Designing a minibinder against a molybdopterin synthase sulfur carrier subunit

The target was the molybdopterin synthase sulfur carrier subunit from Macrostomum lignano.

Target sequence: MTAVSVKLRFFAKSKELVGCSEADIALDRDNFATGASLKDQICTLFPCLAQLNGCFVLSVNQEYVHPEDCDISVKSGDELAVIPPISGG

Starting binder sequence: DNSRKAFEKILEEYEDDQDIAAHLYLFIIAYNAAKRRLVKDKKKLREVAEKILALIIDRVIDKLKKSDPEKAKRYEELRKKILRVLDEDLQ

Computed backbone of the complex, before any changes:
């Protein structure tokens, strides 16, 4: 396992589901080839996020990660964020 | 990157309202994408940033004006803070 240590930030419903605003986590660099697979690894680490049915936006260092992106660059010290669908009320 | 620091300070101000914080973070993501495409055209970047602001923030303000005017006012305050960051970043 080639670990990459990142800070994962949670907003709104994702913060509620996880129970914290941020967590320091280790990602397995060998297990994410696409944006979709990176989102899957996050959901493996935080199974409660499955309730979002894959509808959350993922960012790396405040830049959108498209599920079909193939060359995801994540380094130790990077910040990731989970932004779920947001209701107005 | 001064705009990233400025936005982080604003995010801290809205930690108590996660809907507002999340909408700000979505704006930041979209703004950073536009900056990468428009690095040499600050006037065009400003125009695009204001369109992003309308799509993310103004839409929510319009929806909330009657149902939750105090929350709508908080989004209007956020809008002004974002414009101030844009003024400094794109001068």
């Amino acid at each position: 396992m080639t670990a990459v240590s990142v800070k994962l930030r949670f907003f709104a419903k994702s913060k509620e589901l996880v129970g914290c605003s941020e967590a320091d986590i280790a990602l397995d660099r060998d297990n994410f080839a696409t944006g979709a697979s990176l989102k899957d690894q996050i959901c493996t680490l935080f199974p409660c996020l499955a309730q979002l049915n894959g509808c959350f936006v993922l960012s790396v260092n405040q830049e959108y990660v498209h599920p079909e992106d193939c060359d995801i660059s994540v380094k130790s010290g990077d910040e990731l964020a989970v932004i779920p669908p947001i209701s107005g009320g | 990157d001064n705009s990233r620091k400025a936005f982080e300070k604003i995010l801290e101000e809205y930690e108590d309202d996660q809907d507002i914080a999340a909408h700000l973070y979505l704006f930041i993501i979209a703004y950073n994408a536009a900056k990468r495409r428009l690095v040499k055209d600050k006037k065009k970047l400003r125009e695009v940033a204001e369109k992003i602001l309308a799509l993310i923030i103004d839409r929510v303000i319009d929806k909330l004006k009657k149902s939750d005017p105090e929350k709508a006012k908080r989004y209007e305050e956020l809008r002004k803070k974002i414009l101030r960051v844009l003024d400094e970043d794109l001068q």

All structures and binding effects here were model predictions, and experiments might show something different.

The first variant put arginine in place of the binder's Glu8 and histidine in place of Asn32. In the starting design, the initial reference, Glu8 formed a salt bridge with target Arg9 and a hydrogen bond with Gln62, close to the like-charged Glu79. Asn32 hydrogen-bonded to the backbone of target Gln62. The predicted verdict on binding was unfavorable. His32 kept the backbone bond, while Arg8 paired with Glu79 and lost glutamate's partners. That may have been a poor exchange, though either mutation could have been responsible.

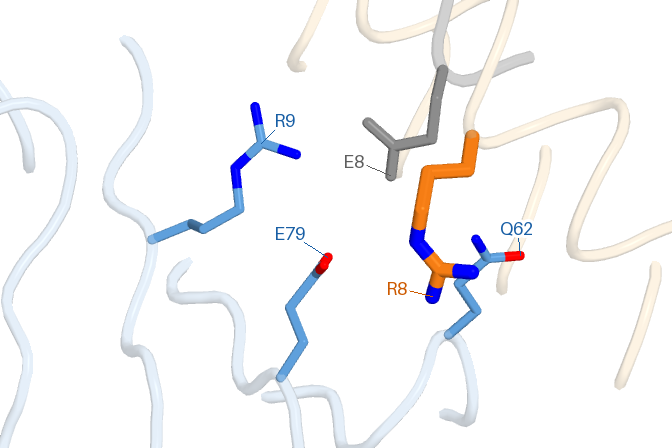
Arginine in place of Glu8 near target Arg9, Gln62 and Glu79, with the old side chain gray, the new one orange and target residues blue. These views use one predicted model apiece and draw its polar contacts as dashes; the description keeps to bonds found in a majority of the models.

Next came lysine in place of Arg84, a residue on the binder's fourth helix with no lasting hold on the target. This probably left the modelled binding about as tight as before. Lys84 also stayed clear of the target and preserved the charge. The reference was kept.

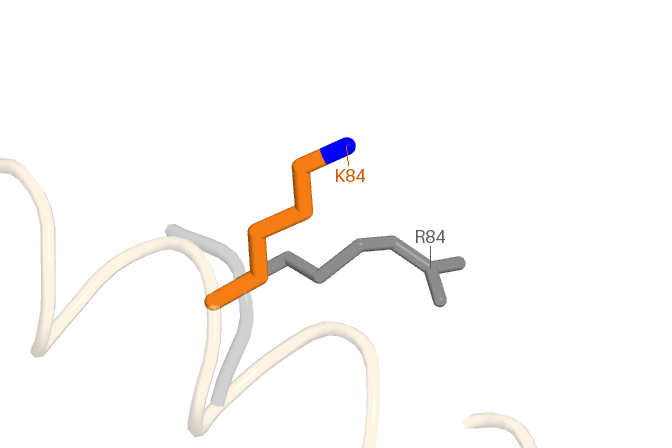
Lysine in place of Arg84, with no target residue near enough to draw.

Tryptophan in place of Gln18 was combined with histidine in place of Ile29, both on the binder's second helix. Gln18 had rested against target Ala12 and Lys15, hydrogen-bonding to the Ala12 backbone, and Ile29 against Ser59, Gln62, Glu63 and Tyr64. With these mutations, predicted binding went down sharply. The variant could not be placed reliably on the target, so its contacts were unknown. Tryptophan's bulk or histidine's polarity might have been to blame.

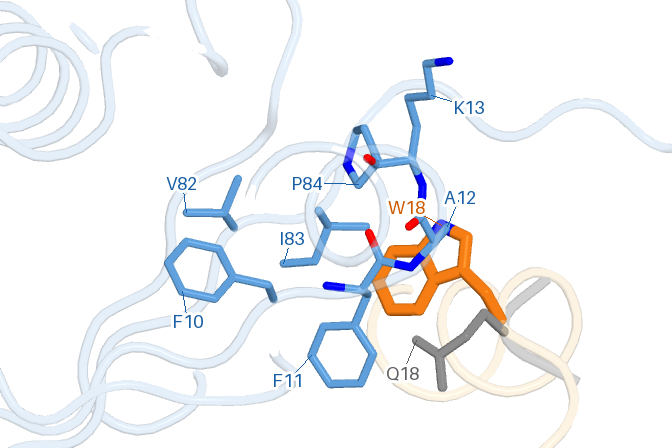
Tryptophan in place of Gln18, overlaid on the reference pose, with target Phe10 to Lys13 and Val82 to Pro84.

Another variant had isoleucine in place of Tyr25. This second-helix tyrosine lay against target Phe11, Gln62, Ala81 and Ile83 and hydrogen-bonded to Glu79. The variant was predicted to associate far less readily than the reference. Ile25 reached only Phe11 and Ile83, and the binder's Glu8 lost its bond to Gln62. Being hydrophobic was apparently not enough: the site seemed to need the broad ring and the hydroxyl at its tip.

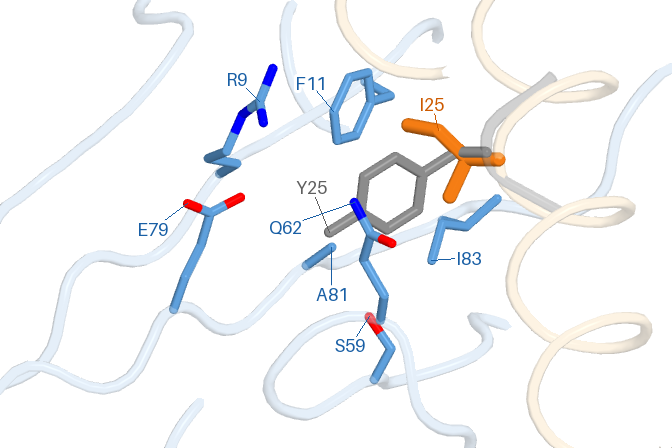
Isoleucine in place of Tyr25, with target Phe11, Gln62, Glu79, Ala81 and Ile83 among the surrounding residues.

Threonine in place of Gln18, the binder residue against target Ala12 and Lys15, came together with isoleucine in place of Ala22, which touched target Ile86. Modelled in complex, this was seemingly a weaker binder. Thr18 retained glutamine's contacts, and Ile22 added target Phe11, Ile83 and Pro84, but the binder's Asp19 left Ile86 and its Ile29 left Gln62. The larger side chain may have shifted the helix, although neither mutation was isolated.

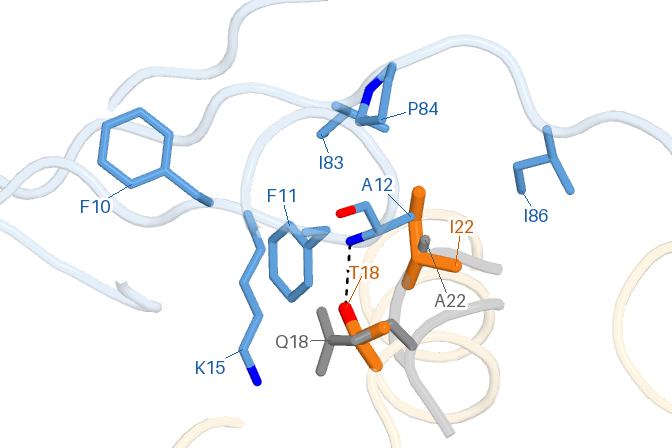
Isoleucine in place of Ala22 and threonine in place of Gln18, near target Phe11, Ala12, Lys15, Ile83, Pro84 and Ile86.

Glutamine in place of Glu8 removed the charge from the first-helix residue that bonded to target Arg9 and Gln62, while preserving its shape. The computed binding verdict was unfavorable. Gln8 only grazed Arg9, Gln62 and Glu79. Since this mutation stood alone, it suggested that the acid's bonds were worth more than any repulsion from Glu79 cost.

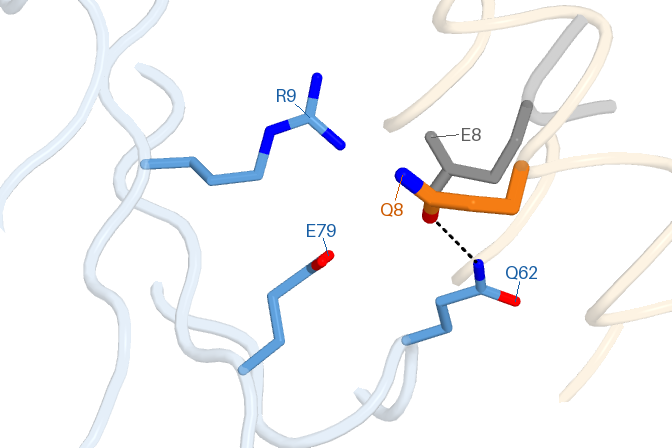
Glutamine in place of Glu8, beside target Arg9, Gln62 and Glu79.

The following variant carried asparagine in place of Glu8, the partner of target Arg9 and Gln62, and proline in place of Asn32, which bonded to the Gln62 backbone. These probably left the binder holding the target less tightly in the model. Asn8 bonded to Gln62 but made no salt bridge, Pro32 made no lasting contact, and the binder's Gln18 let go of Ala12. The missing charge and a proline straining the second helix were both plausible causes.

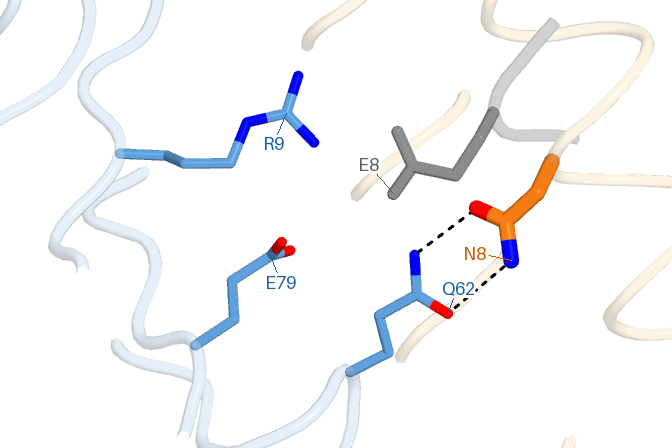
Asparagine in place of Glu8, with target Arg9, Gln62 and Glu79.

Methionine in place of Ala30, on the second helix, was paired with proline in place of Arg59, on the third. Neither original binder residue consistently met the target. Predicted binding went up by a large margin, and this variant became the reference. The new side chains did not engage the target either. The binder's Ile29 gained a backbone-to-backbone hydrogen bond with target Tyr64, while Arg4, Ala21 and Leu26 lost contacts with Gln62, Phe11 and Ile83, respectively. These shifts hardly explained the gain. The helices may have settled differently, but neither mutation could be credited alone.

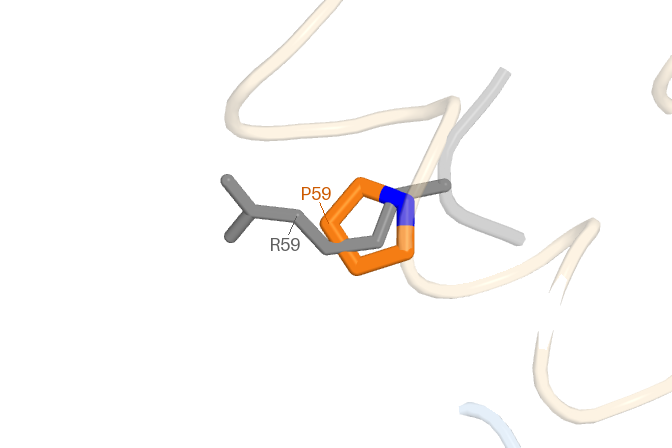
Proline in place of Arg59, with no target residue within drawing range.

On this background came valine in place of Ile29, the binder residue lying across target Ser59, Gln62, Glu63 and Tyr64. The variant was expected to associate about as readily as the reference and was not adopted. Val29 kept those contacts and the backbone bond to Tyr64, and also touched Ile83. A slightly smaller branched, nonpolar side chain apparently served equally well.

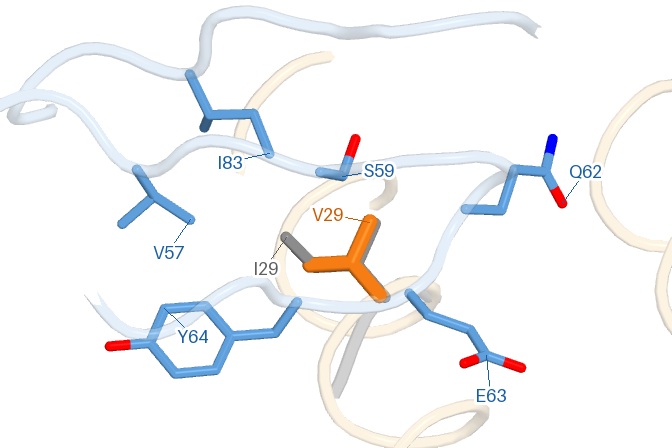
Valine in place of Ile29, among target Val57, Ser59, Gln62, Glu63, Tyr64 and Ile83.

Arginine in place of Lys73 altered a fourth-helix binder residue that stood clear of the target. The modelled variant seemed no different as a binder, and the reference stayed. Arg73 likewise found no partner, as might be expected of a conservative exchange outside the interface.

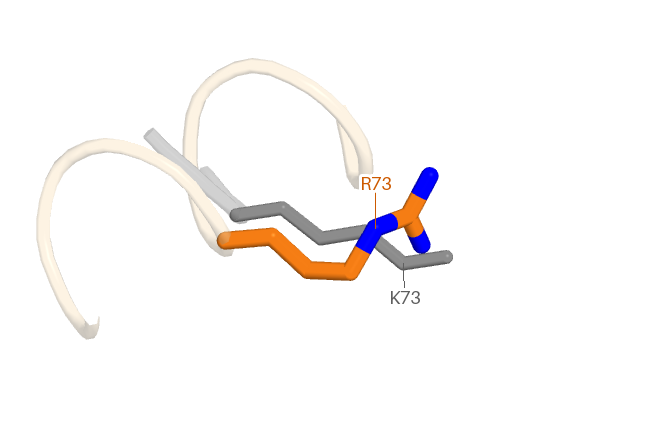
Arginine in place of Lys73, too far from the target for any of its residues to appear.

Threonine in place of Ala33 enlarged a second-helix residue that only brushed target Glu63 and Tyr64. The predicted verdict on binding was favorable, and the variant became the reference. Thr33 settled against Tyr64 and hydrogen-bonded to its backbone. The binder's Ile29 gave up its own bond to Tyr64 but reached Ile83, and its Leu11 met Phe11. Threonine probably suited this loop because it offered both a hydroxyl for bonding and a methyl group for close contact.

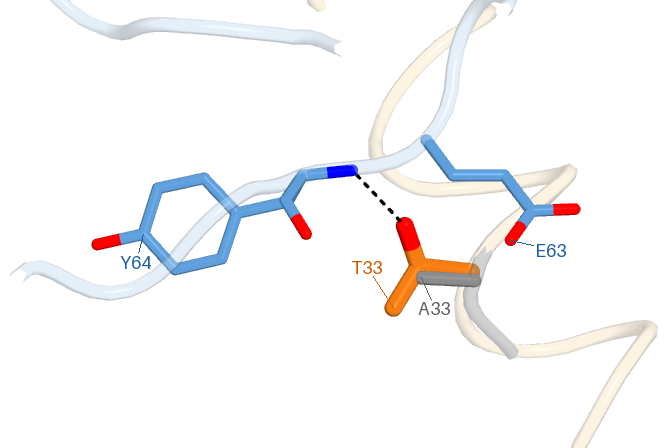
Threonine in place of Ala33, next to target Glu63 and Tyr64.

Alanine in place of Glu8 was then combined with asparagine in place of Leu26. Glu8 still bonded to target Arg9 and Gln62, and Leu26 leaned on target Val57. The pair probably left the modelled binder attached far less tightly. Ala8 lost hold of the target, Asn26 merely skimmed Ile83, and the binder's Leu11 left Phe11. Losing the salt bridge and putting a polar amide on a hydrophobic surface could both have contributed.

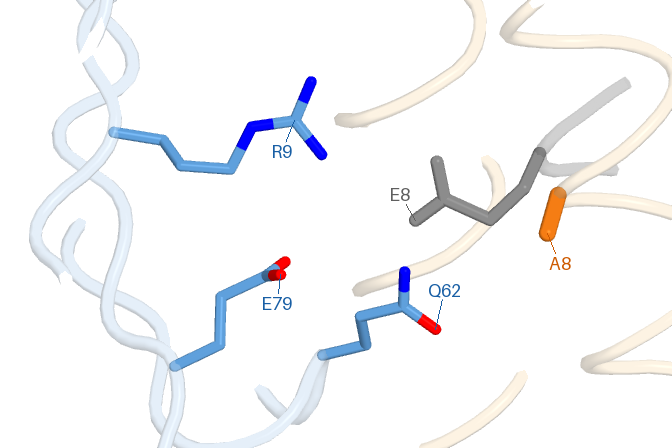
Alanine in place of Glu8, with target Arg9, Gln62 and Glu79.

Alanine in place of Ser3 changed a residue near the binder's amino terminus that had no regular target partner. Predicted binding stayed put, as did the reference. Ala3 made no lasting contact either, suggesting that the serine hydroxyl contributed little.

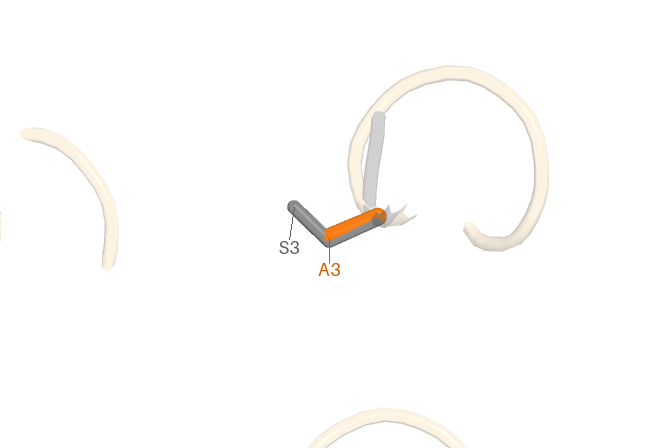
Alanine in place of Ser3, with no target residue close enough to show.

Valine in place of Ile29 returned, now with alanine in place of the binder's Leu64. Ile29 touched target Ser59, Gln62, Glu63, Tyr64 and Ile83, while Leu64, on the third helix, just grazed the terminal Gly88 and Gly89. The variant was computed to associate about as readily as the reference and was set aside. Val29 kept all but Ile83, which the binder's Leu26 picked up. Ala64 fell away from the glycines, and the binder's Ala22 from Ile86. Leucine's light touch on the target's tail thus seemed dispensable.

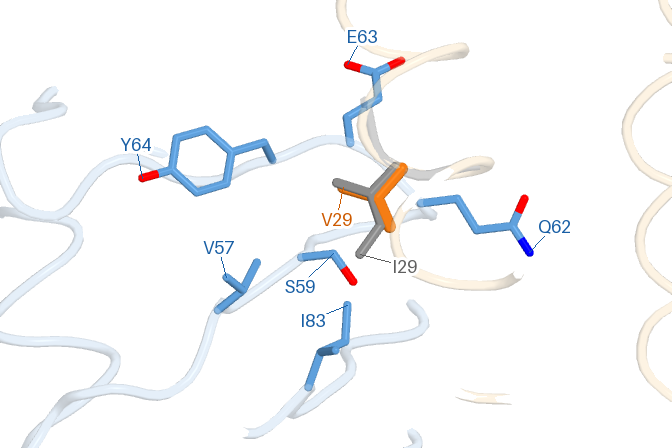
Valine in place of Ile29, with target Val57, Ser59, Gln62, Glu63, Tyr64 and Ile83.

Serine in place of Ile28 shortened a second-helix side chain that lay against target Gln62. In the modelled complex, this appeared to be a weaker binder. Ser28 hydrogen-bonded to Gln62, but isoleucine's nonpolar contact was gone, and the binder's Asn32 lost its bond to the Gln62 backbone. A new hydrogen bond must compete with water, and this one probably did not repay those losses.

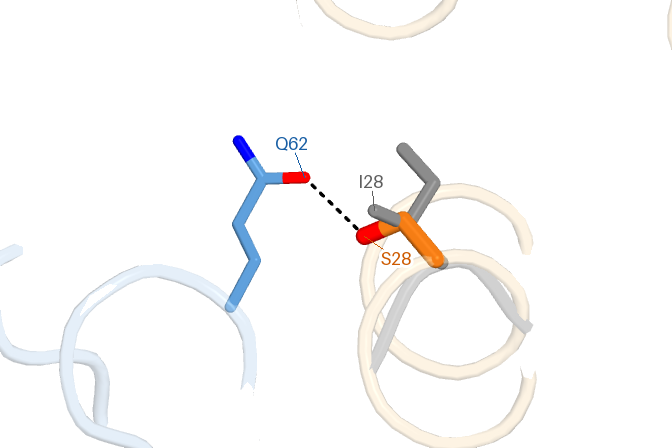
Serine in place of Ile28, beside target Gln62.

Arginine in place of Gln18 lengthened the binder residue that touched target Lys15 and bonded to the Ala12 backbone. The predicted binding verdict was unfavorable. Arg18 still touched Ala12 and formed a salt bridge with Glu16, but lost the backbone bond and the Lys15 contact. The new charge pair apparently counted for less than glutamine's fit.

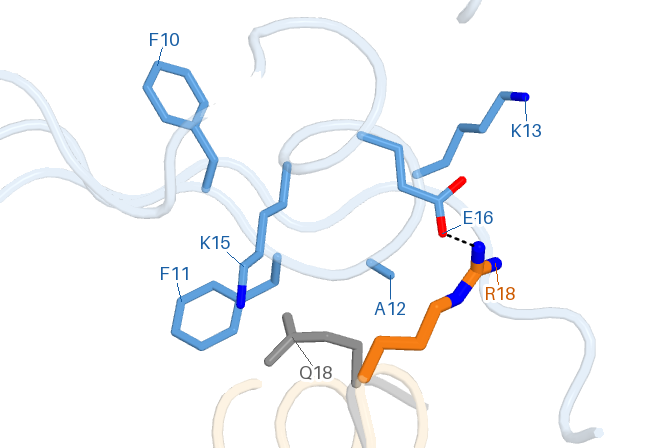
Arginine in place of Gln18, near target Ala12, Lys15 and Glu16.

Threonine in place of Ala22 enlarged the binder residue facing target Ile86. This probably left the modelled binding less tight. Thr22 touched both Phe11 and Ile86, but the binder's Leu11 lost Phe11 and its Leu26 lost Val57. As in the variant with isoleucine here, a branched side chain gained contacts while others lost them, suggesting that there was little room to spare.

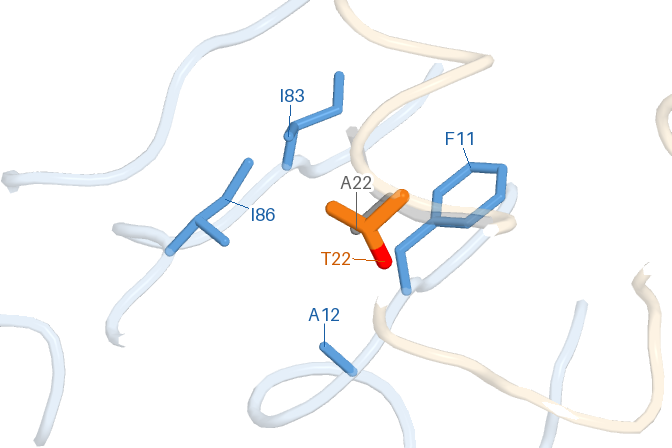
Threonine in place of Ala22, among target Phe11, Ala12, Ile83 and Ile86.

The best design overall carried methionine in place of Ala30, threonine in place of Ala33 and proline in place of Arg59. It was predicted to bind far better than the starting design, with a confidently modelled interface.

Final binder sequence: DNSRKAFEKILEEYEDDQDIAAHLYLFIIMYNTAKRRLVKDKKKLREVAEKILALIIDPVIDKLKKSDPEKAKRYEELRKKILRVLDEDLQ

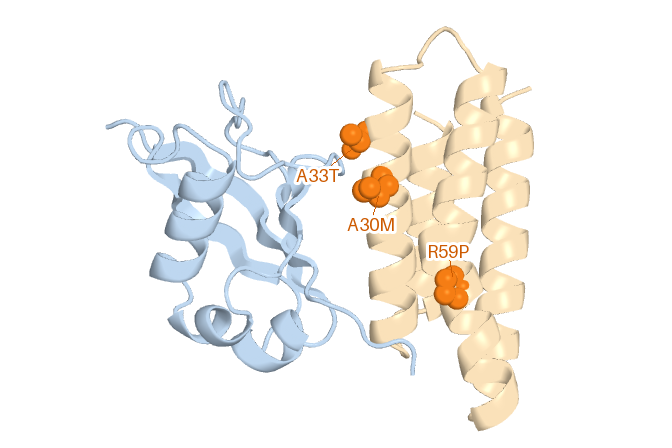
The final complex, with the target pale blue, the binder pale orange and the side chains that differ from the start as orange spheres.

The predictions favored a binder whose second helix carried most of the interface. Tyrosine at binder position 25 covered target Phe11, Ala81 and Ile83 and bonded to Glu79. Around it, they favored a small alanine at 22, isoleucine at 28 against Gln62, and isoleucine or valine at 29. Leucine at 26, against Val57, was retained, though never tested alone. The preferred polar residues were glutamate at 8 for target Arg9, glutamine at 18 for the Ala12 backbone and threonine at 33 for the Tyr64 backbone. The binder's Asn32 bonded to the Gln62 backbone, and its untested Arg4 and Arg36 paired with Glu63. Met30 and Pro59 were favored as a pair, for reasons that remained unclear.

The predictions argued against removing the charge at binder position 8, losing the tyrosine at 25, enlarging position 22 with a branched side chain, and trading an established fit for a new polar bond at 18 or 28. Conservative mutations at 3, 73 and 84, away from the target, made little predicted difference.